User: The target is a ribonuclease inhibitor from Microbacterium: MSDDRRTPRVIEIAGDRIRDIPTLYIELDRALMRGVDWRLGESLDALNDALYGGFGTIEGDEPVTLVWHDFAASAAALGVETTREWLRRRLGDERYAQDRLVADLAALDAGTGMTYLDRVVEVIESHPNIALDRR

The starting design is a 64-residue minibinder: MVRVEDRIIAGNPVRIIYRPDGRVRVLVDRDGEKYLIAFLPPDPDTVEELIKLKLEDLFSLSNL

Co-folded model of the target and the binder:
């Protein structure tokens, strides 16, 4: 344990419980919305808002370490195939920016695209008070 | 400060919370399940359309 003056609060994510996007959000609800009657809608924006604080279990800018157990299993479960299916569900639906979806799918096929887990990590790391500990 | 608005959007009762930093938080109670939706709109005129989009995305998964 680090011996600094503001010991980060530890929140643990059970990565072996994550098999797809719905089970990811079930686990994120358990970890981030404990004691709160509201659940995350299955979206990166809702996750971002919960990490911003003031609604879920995280308060303001308190220092937090998110310990993600079995991160590799989560990365496999939320990898290229899961991400491709997630993007393809939106094809043909004019409410989503179709040229962006096509570009994202092309990047996945080229091996340069972000997986769903990559997007989750990006959201987490955009919060300077939150450290991600991958285990 | 925080502004709160209760509306029905796409047939769903919602509570819209406009935060001072421009973020929009939406609380949705559907069939006894309570959901948080959040986003940062590109402009105020798009809020309702974005809520519709997020509700439809959310509830297509809840049609199980």
């Amino acid at each position: 344990m680090s011996d600094d003056r503001r010991t980060p609060r530890v929140i643990e994510i059970a990565g072996d419980r994550i098999r797809d996007i719905p089970t990811l959000y079930i686990e994120l609800d358990r970890a981030l919305m404990r004691g709160v009657d509201w659940r995350l809608g299955e979206s990166l924006d809702a996750l971002n808002d919960a990490l911003y604080g003031g609604f879920g279990t995280i308060e303001g800018d308190e220092p937090v370490t998110l310990v993600w157990h079995d991160f590799a299993a989560s990365a496999a479960a939320l990898g290229v195939e899961t991400t491709r299916e997630w993007l393809r569900r939106r094809l043909g639906d004019e409410r989503y920016a179709q040229d962006r979806l096509v570009a994202d799918l092309a990047a996945l096929d080229a091996g340069t695209g972000m997986t769903y887990l990559d997007r989750v990590v990006e959201v987490i790391e955009s919060h300077p008070n939150i450290a991600l500990d991958r285990r | 400060m925080v502004r709160v608005e209760d509306r029905i959007i796409a047939g769903n009762p919602v509570r819209i919370i406009y935060r001072p930093d421009g973020r929009v938080r939406v609380l949705v109670d559907r069939d006894g399940e309570k959901y948080l939706i959040a986003f940062l709109p590109p402009d105020p005129d798009t809020v309702e359309e974005l809520i519709k989009l997020k509700l439809e995305d959310l509830f297509s998964l809840s049609n199980l």

How does it sit on the target?

Reply: The models give it no reliable placement, so it has no contacts to describe. All structures here are modeled, and all binding outcomes are predictions drawn from them. Each candidate is compared with the template, the best design so far.

User: The first candidate is Y35T+L36E, at neighboring positions in the binder's fourth strand. What is the expected affinity change?

Reply: A decrease, and the binder still has no settled position. Two bulky side chains become polar ones, which may cost hydrophobic surface, but there are no contacts to confirm that.

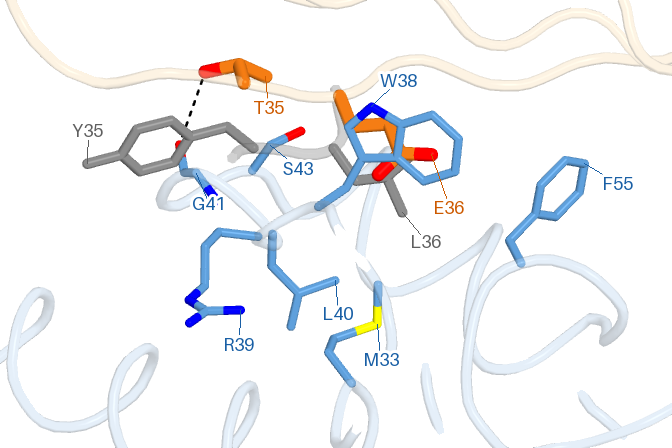
Y35T+L36E near target Met33, Trp38, Arg39 and Phe55, with old side chains in gray, new ones in orange and target residues in blue. Dashes in these pictures mark polar contacts in a single prediction; the text counts only contacts that most of the models share.

User: D21Y+A38H puts rings into a binder loop and the fourth strand. True or false: it is predicted to bind less well than the template.

Reply: True. Its placement remains uncertain, so neither ring can be singled out.

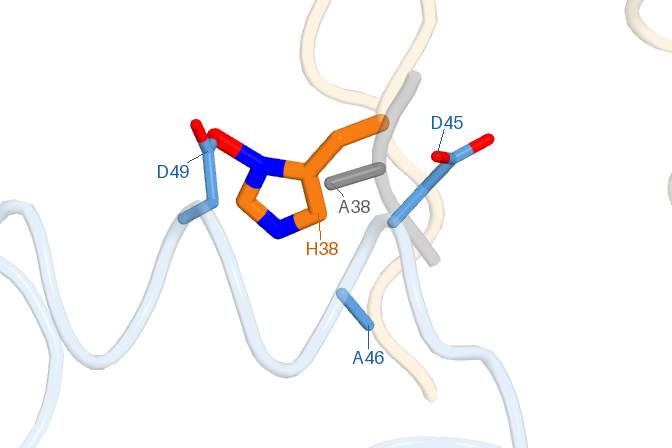
A38H with target Asp45, Ala46 and Asp49.

User: A38I+L53W enlarges one residue in the fourth strand and one in the binder's helix. Is predicted binding stronger or weaker?

Reply: Weaker, again without a dependable pose. Both substitutions at Ala38 add bulk, so room there may be limited, though each comes with a second mutation.

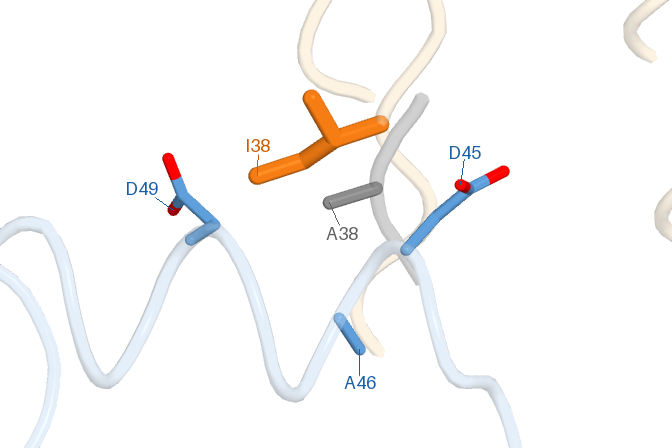
A38I beside target Asp45, Ala46 and Asp49.

User: V28T+F39M adds a hydroxyl in the third strand and removes a ring from the fourth. How is affinity expected to change?

Reply: Hardly at all. The binder still finds no definite site, and the starting design remains the template.

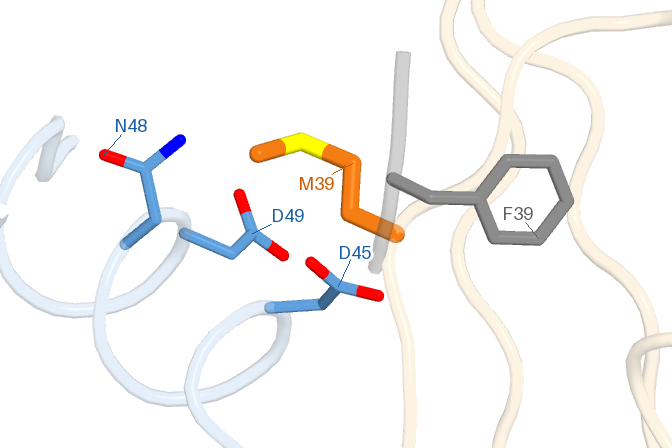
F39M with target Asp45, Asn48 and Asp49.

User: L36M+L61E replaces leucines in the fourth strand and the binder's tail. True or false: predicted binding falls behind the template's.

Reply: False; it is about level. With the complex unresolved, this says little about either position, and neither mutation is kept.

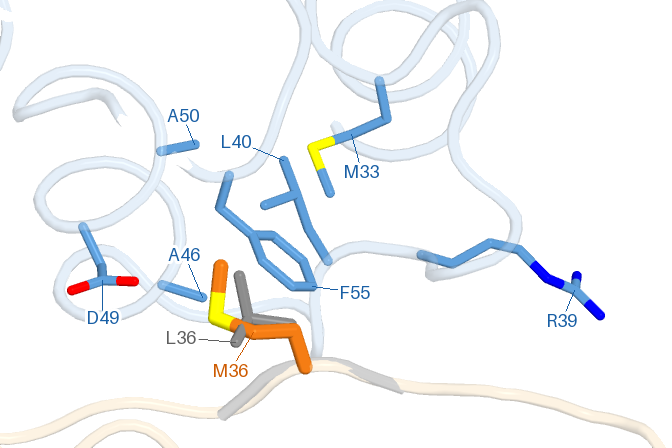
L36M among target Met33, Asp49, Ala50 and Phe55.

User: R25E+K34E reverses two charges, in the third and fourth strands. Stronger or weaker in the prediction?

Reply: Weaker, and no clear pose emerges. The target is rich in acidic residues, so making the binder more negative here could introduce repulsion.

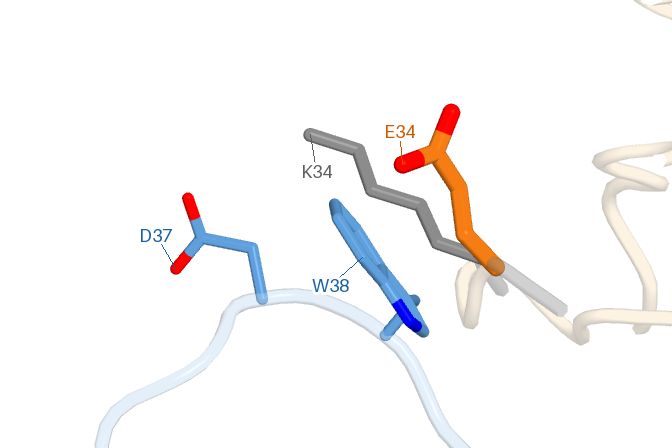
K34E next to target Asp37 and Trp38.

User: E56D+D57E swaps two adjacent acids in the helix, neither with a known partner. What is the expected affinity change?

Reply: An increase, and the binder now takes a defined position. Its Asp56 lies against target Arg95 and forms a salt bridge with it, while its Glu57 rests on target Tyr96 and hydrogen-bonds to it. Net charge is unchanged, so the likely benefit is side-chain reach, although the two contributions cannot be separated. This becomes the template.

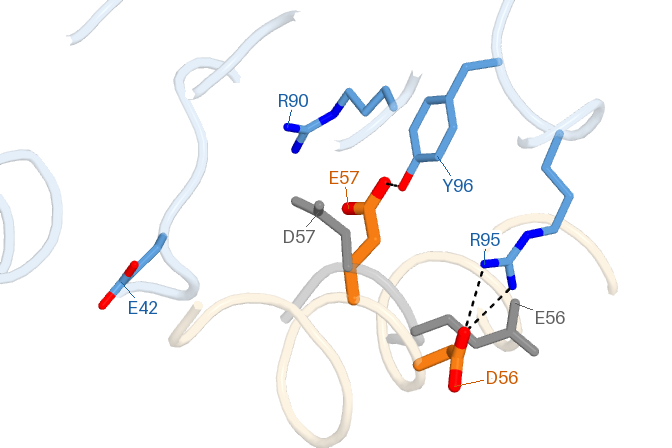
E56D+D57E with target Arg90, Arg95 and Tyr96.

User: Binder Arg19, in the second strand, forms a salt bridge with target Asp49 and leans on Tyr52. True or false: R19V lowers predicted binding.

Reply: False; it holds about steady, even though valine makes no lasting contact with the target. That salt bridge appears dispensable in this template, which stays unchanged.

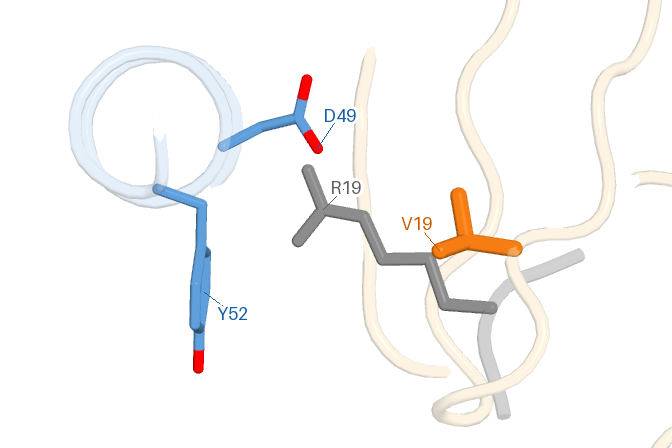
R19V with target Asp49 and Tyr52.

User: E57K replaces the helix glutamate that hydrogen-bonds to target Tyr96. Is modeled binding stronger or weaker?

Reply: Much weaker, and the defined pose is lost. Lysine cannot accept a hydrogen bond as glutamate does, and it probably brings positive charge too close to the target's arginines. Since this is a lone mutation, the evidence for the importance of Glu57 is direct.

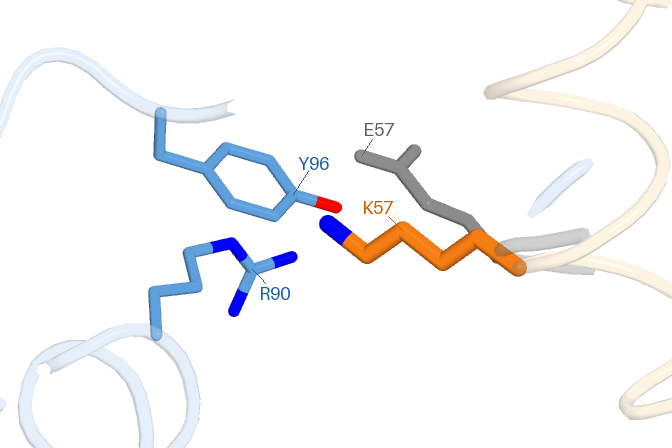
E57K laid onto the template's pose, with target Arg90 and Tyr96.

User: Binder Tyr35 only brushes target Trp38 and Arg39, while Lys54 in the helix pairs with target Asp45. What affinity change is expected for Y35L+K54Y?

Reply: None to speak of. Leu35 skims the target loop from Trp38 to Gly41, and Tyr54 grazes target Ser43. The lost salt bridge may be worth little, or the mutations may offset each other. Neither is retained.

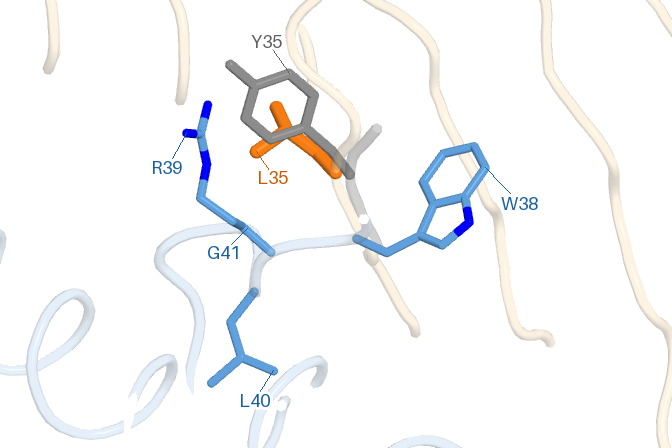
Y35L along target Trp38, Arg39, Leu40 and Gly41.

User: Y35E+L64D changes that same tyrosine and the binder's terminal leucine, which has only glancing contact with target Arg89. True or false: predicted binding drops.

Reply: True, and sharply, with no reliable placement left. Such faint contacts do not explain so large a loss. Extra negative charge may suit this acidic target poorly, but either mutation could be responsible.

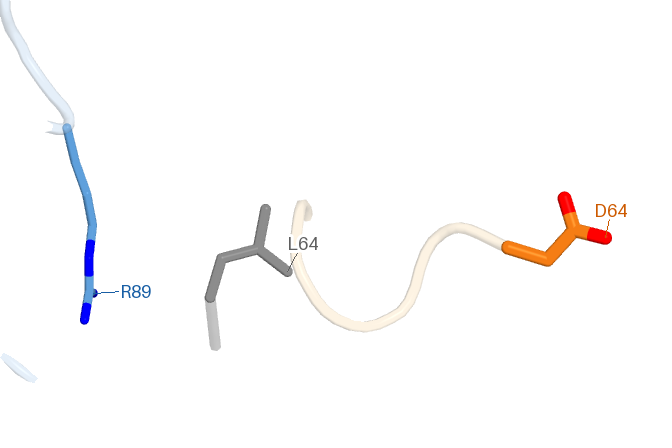
L64D laid onto the template's pose, beside target Arg89.

User: Leu58 in the binder's helix rests against target Gly41. Does L58M make predicted binding stronger or weaker?

Reply: Neither; it is about equal. Methionine rests on the same glycine, so one nonpolar side chain seems to serve as well as the other. The template keeps leucine.

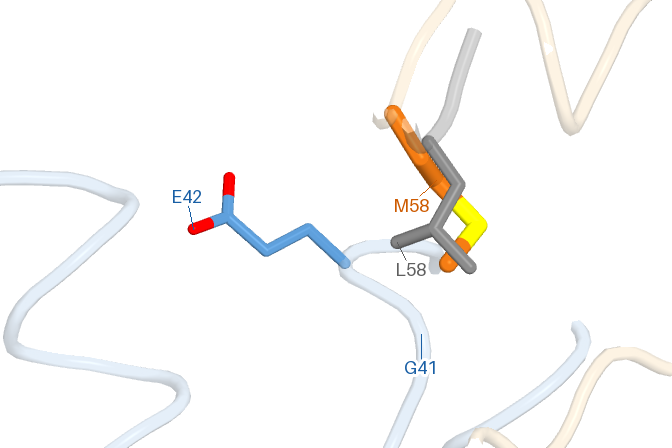
L58M with target Gly41 and Glu42.

User: L36M+L58Q changes that leucine along with binder Leu36, which touches target Met33 and Phe55 and makes backbone hydrogen bonds with Arg39 and Gly41. What is the expected affinity change?

Reply: A large increase, making this the template. Met36 preserves those interactions and also reaches target Asp49 and Ala50. Gln58 stays against target Gly41 and adds a hydrogen bond to the backbone of Glu42, and binder Tyr35 gains one to target Arg39.

Flexible methionine plausibly fills its pocket better, while glutamine offers an amide that leucine and methionine lack. L36M makes no difference alongside L61E in the starting design, so any benefit may require an already seated binder.

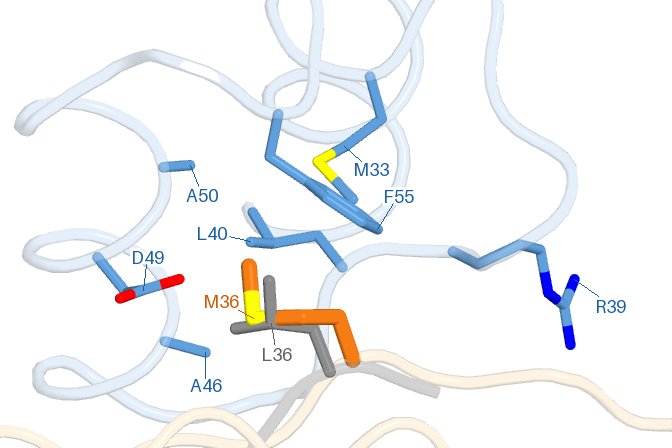
L36M among target Met33, Ala46, Asp49, Ala50 and Phe55.

User: M36L puts leucine back in that pocket while keeping Gln58. True or false: it is predicted to bind less well than the template.

Reply: True. Leucine retains the backbone bonds and touches target Met33 and Phe55, but misses Asp49 and Ala50. Binder Leu27, Lys34 and Tyr35 also lose interactions, which a new salt bridge from binder Glu33 to target Arg39 apparently cannot offset. This isolates a contribution from Met36, probably its longer reach.

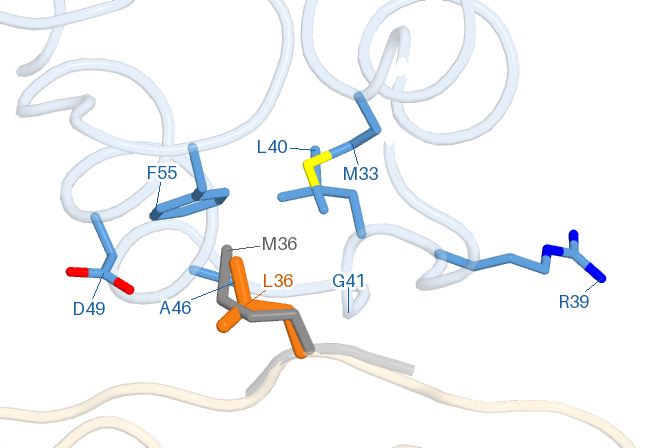
M36L with target Met33, Ala46, Asp49 and Phe55.

User: Binder Arg25 lies against target Phe55 and forms a salt bridge with Asp49, and binder Tyr35 hydrogen-bonds to target Arg39. Is R25E+Y35M predicted to be stronger or weaker?

Reply: Far weaker. Glu25 places a negative charge beside target Asp49, and Met35 touches target Gly41 instead of bonding to Arg39. Binder Arg23 and Glu33 gain salt bridges, but Arg19 loses its own and Met36 loses part of its packing. Repulsion is a likely cause, consistent with R25E+K34E, though R25E is never tested alone.

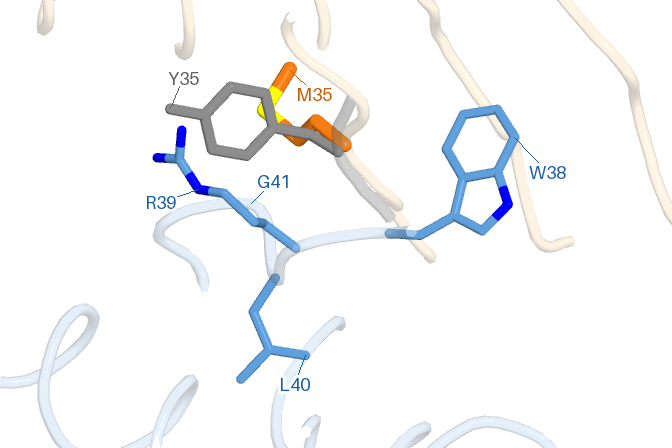
Y35M beside target Trp38, Arg39, Leu40 and Gly41.

User: Asp21, in a binder loop, just grazes target Tyr52. What is the expected affinity change for D21E?

Reply: An increase, so it joins the template. Glu21 has no persistent target contact, although binder Met36 now also meets target Ala46. The effect may be indirect, and the contacts do not really explain it.

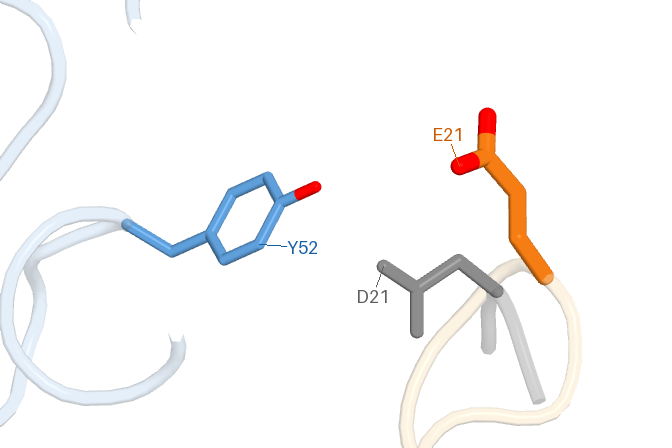
D21E near target Tyr52.

User: M36L+I37F replaces the pocket methionine and neighboring binder Ile37, which lightly touches target Gly41 and Ala46. True or false: modeled binding falls below the template's.

Reply: True, by a wide margin. Leu36 keeps the backbone bonds and contacts target Ala50 and Phe55, but gives up Met33, Ala46 and Asp49. Phe37 settles against target Gly41, and binder Gln58 against Glu42, while binder Lys54 loses its salt bridge to target Asp45. M36L is unfavorable alone, and the bulky ring may compound that by shifting the binder.

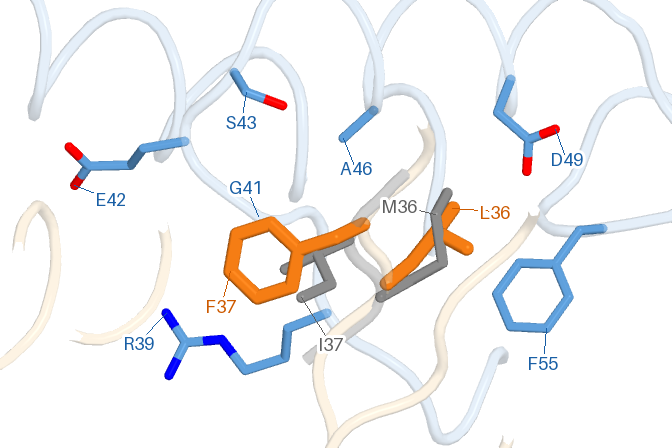
M36L+I37F with target Arg39, Gly41, Ala46, Asp49 and Phe55.

User: Binder Leu27, in the third strand, contacts target Trp38 and Phe55, and binder Ala38 sits against target Asp49. Is L27W+A38Y stronger or weaker in the prediction?

Reply: Much weaker, and the binder loses its defined position. Large rings probably crowd places where smaller side chains already meet the target. That fits the other enlargements of Ala38, although none isolates it.

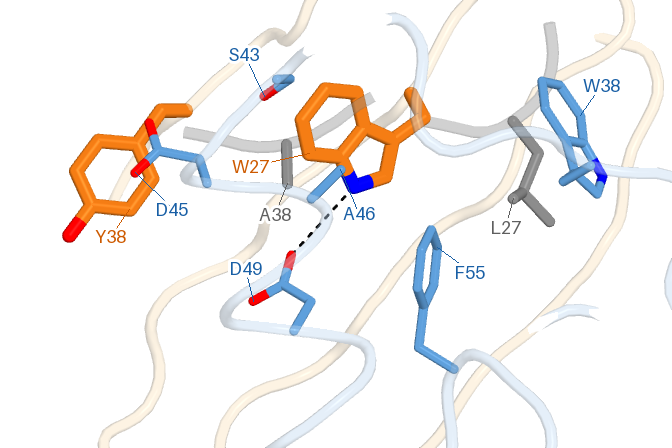
L27W+A38Y with target Trp38, Asp45, Asp49 and Phe55.

User: Which design is best overall?

Reply: The one carrying D21E+L36M+E56D+D57E+L58Q, with a confidently modeled interface and far better predicted binding than the start: MVRVEDRIIAGNPVRIIYRPEGRVRVLVDRDGEKYMIAFLPPDPDTVEELIKLKLDEQFSLSNL

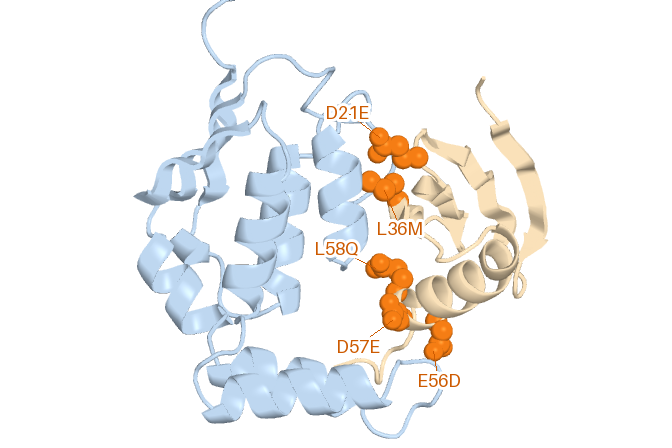
The whole final complex, with the target in pale blue, the binder in pale orange and side chains that differ from the start as orange spheres.

User: What does this target want from a binder?

Reply: The predictions favor a strand that hydrogen-bonds to the target's backbone at Arg39 and Gly41, through binder positions 34 and 36. Position 36 prefers methionine to leucine, filling the space among target Met33, Ala46, Asp49, Ala50 and Phe55. Beside it, binder Leu27 covers target Trp38 and Phe55, and Ala38 fits against target Asp49.

They also favor charges matched locally. Binder Arg25 and Lys34 pair with target Asp49 and Asp37. On the helix, Asp56 pairs with target Arg95, Glu57 engages target Arg90 and Tyr96, and Gln58 bonds to the backbone of target Glu42. The salt bridges from binder Arg19 and Lys54 look less essential, and glutamate at position 21 helps for unclear reasons.

The clearest things to avoid are lysine at binder position 57 and leucine at 36. On the less certain evidence of paired mutations, the predictions also discourage acids at 25, 34, 35, 36 and 64, and extra bulk at 27, 37 and 38.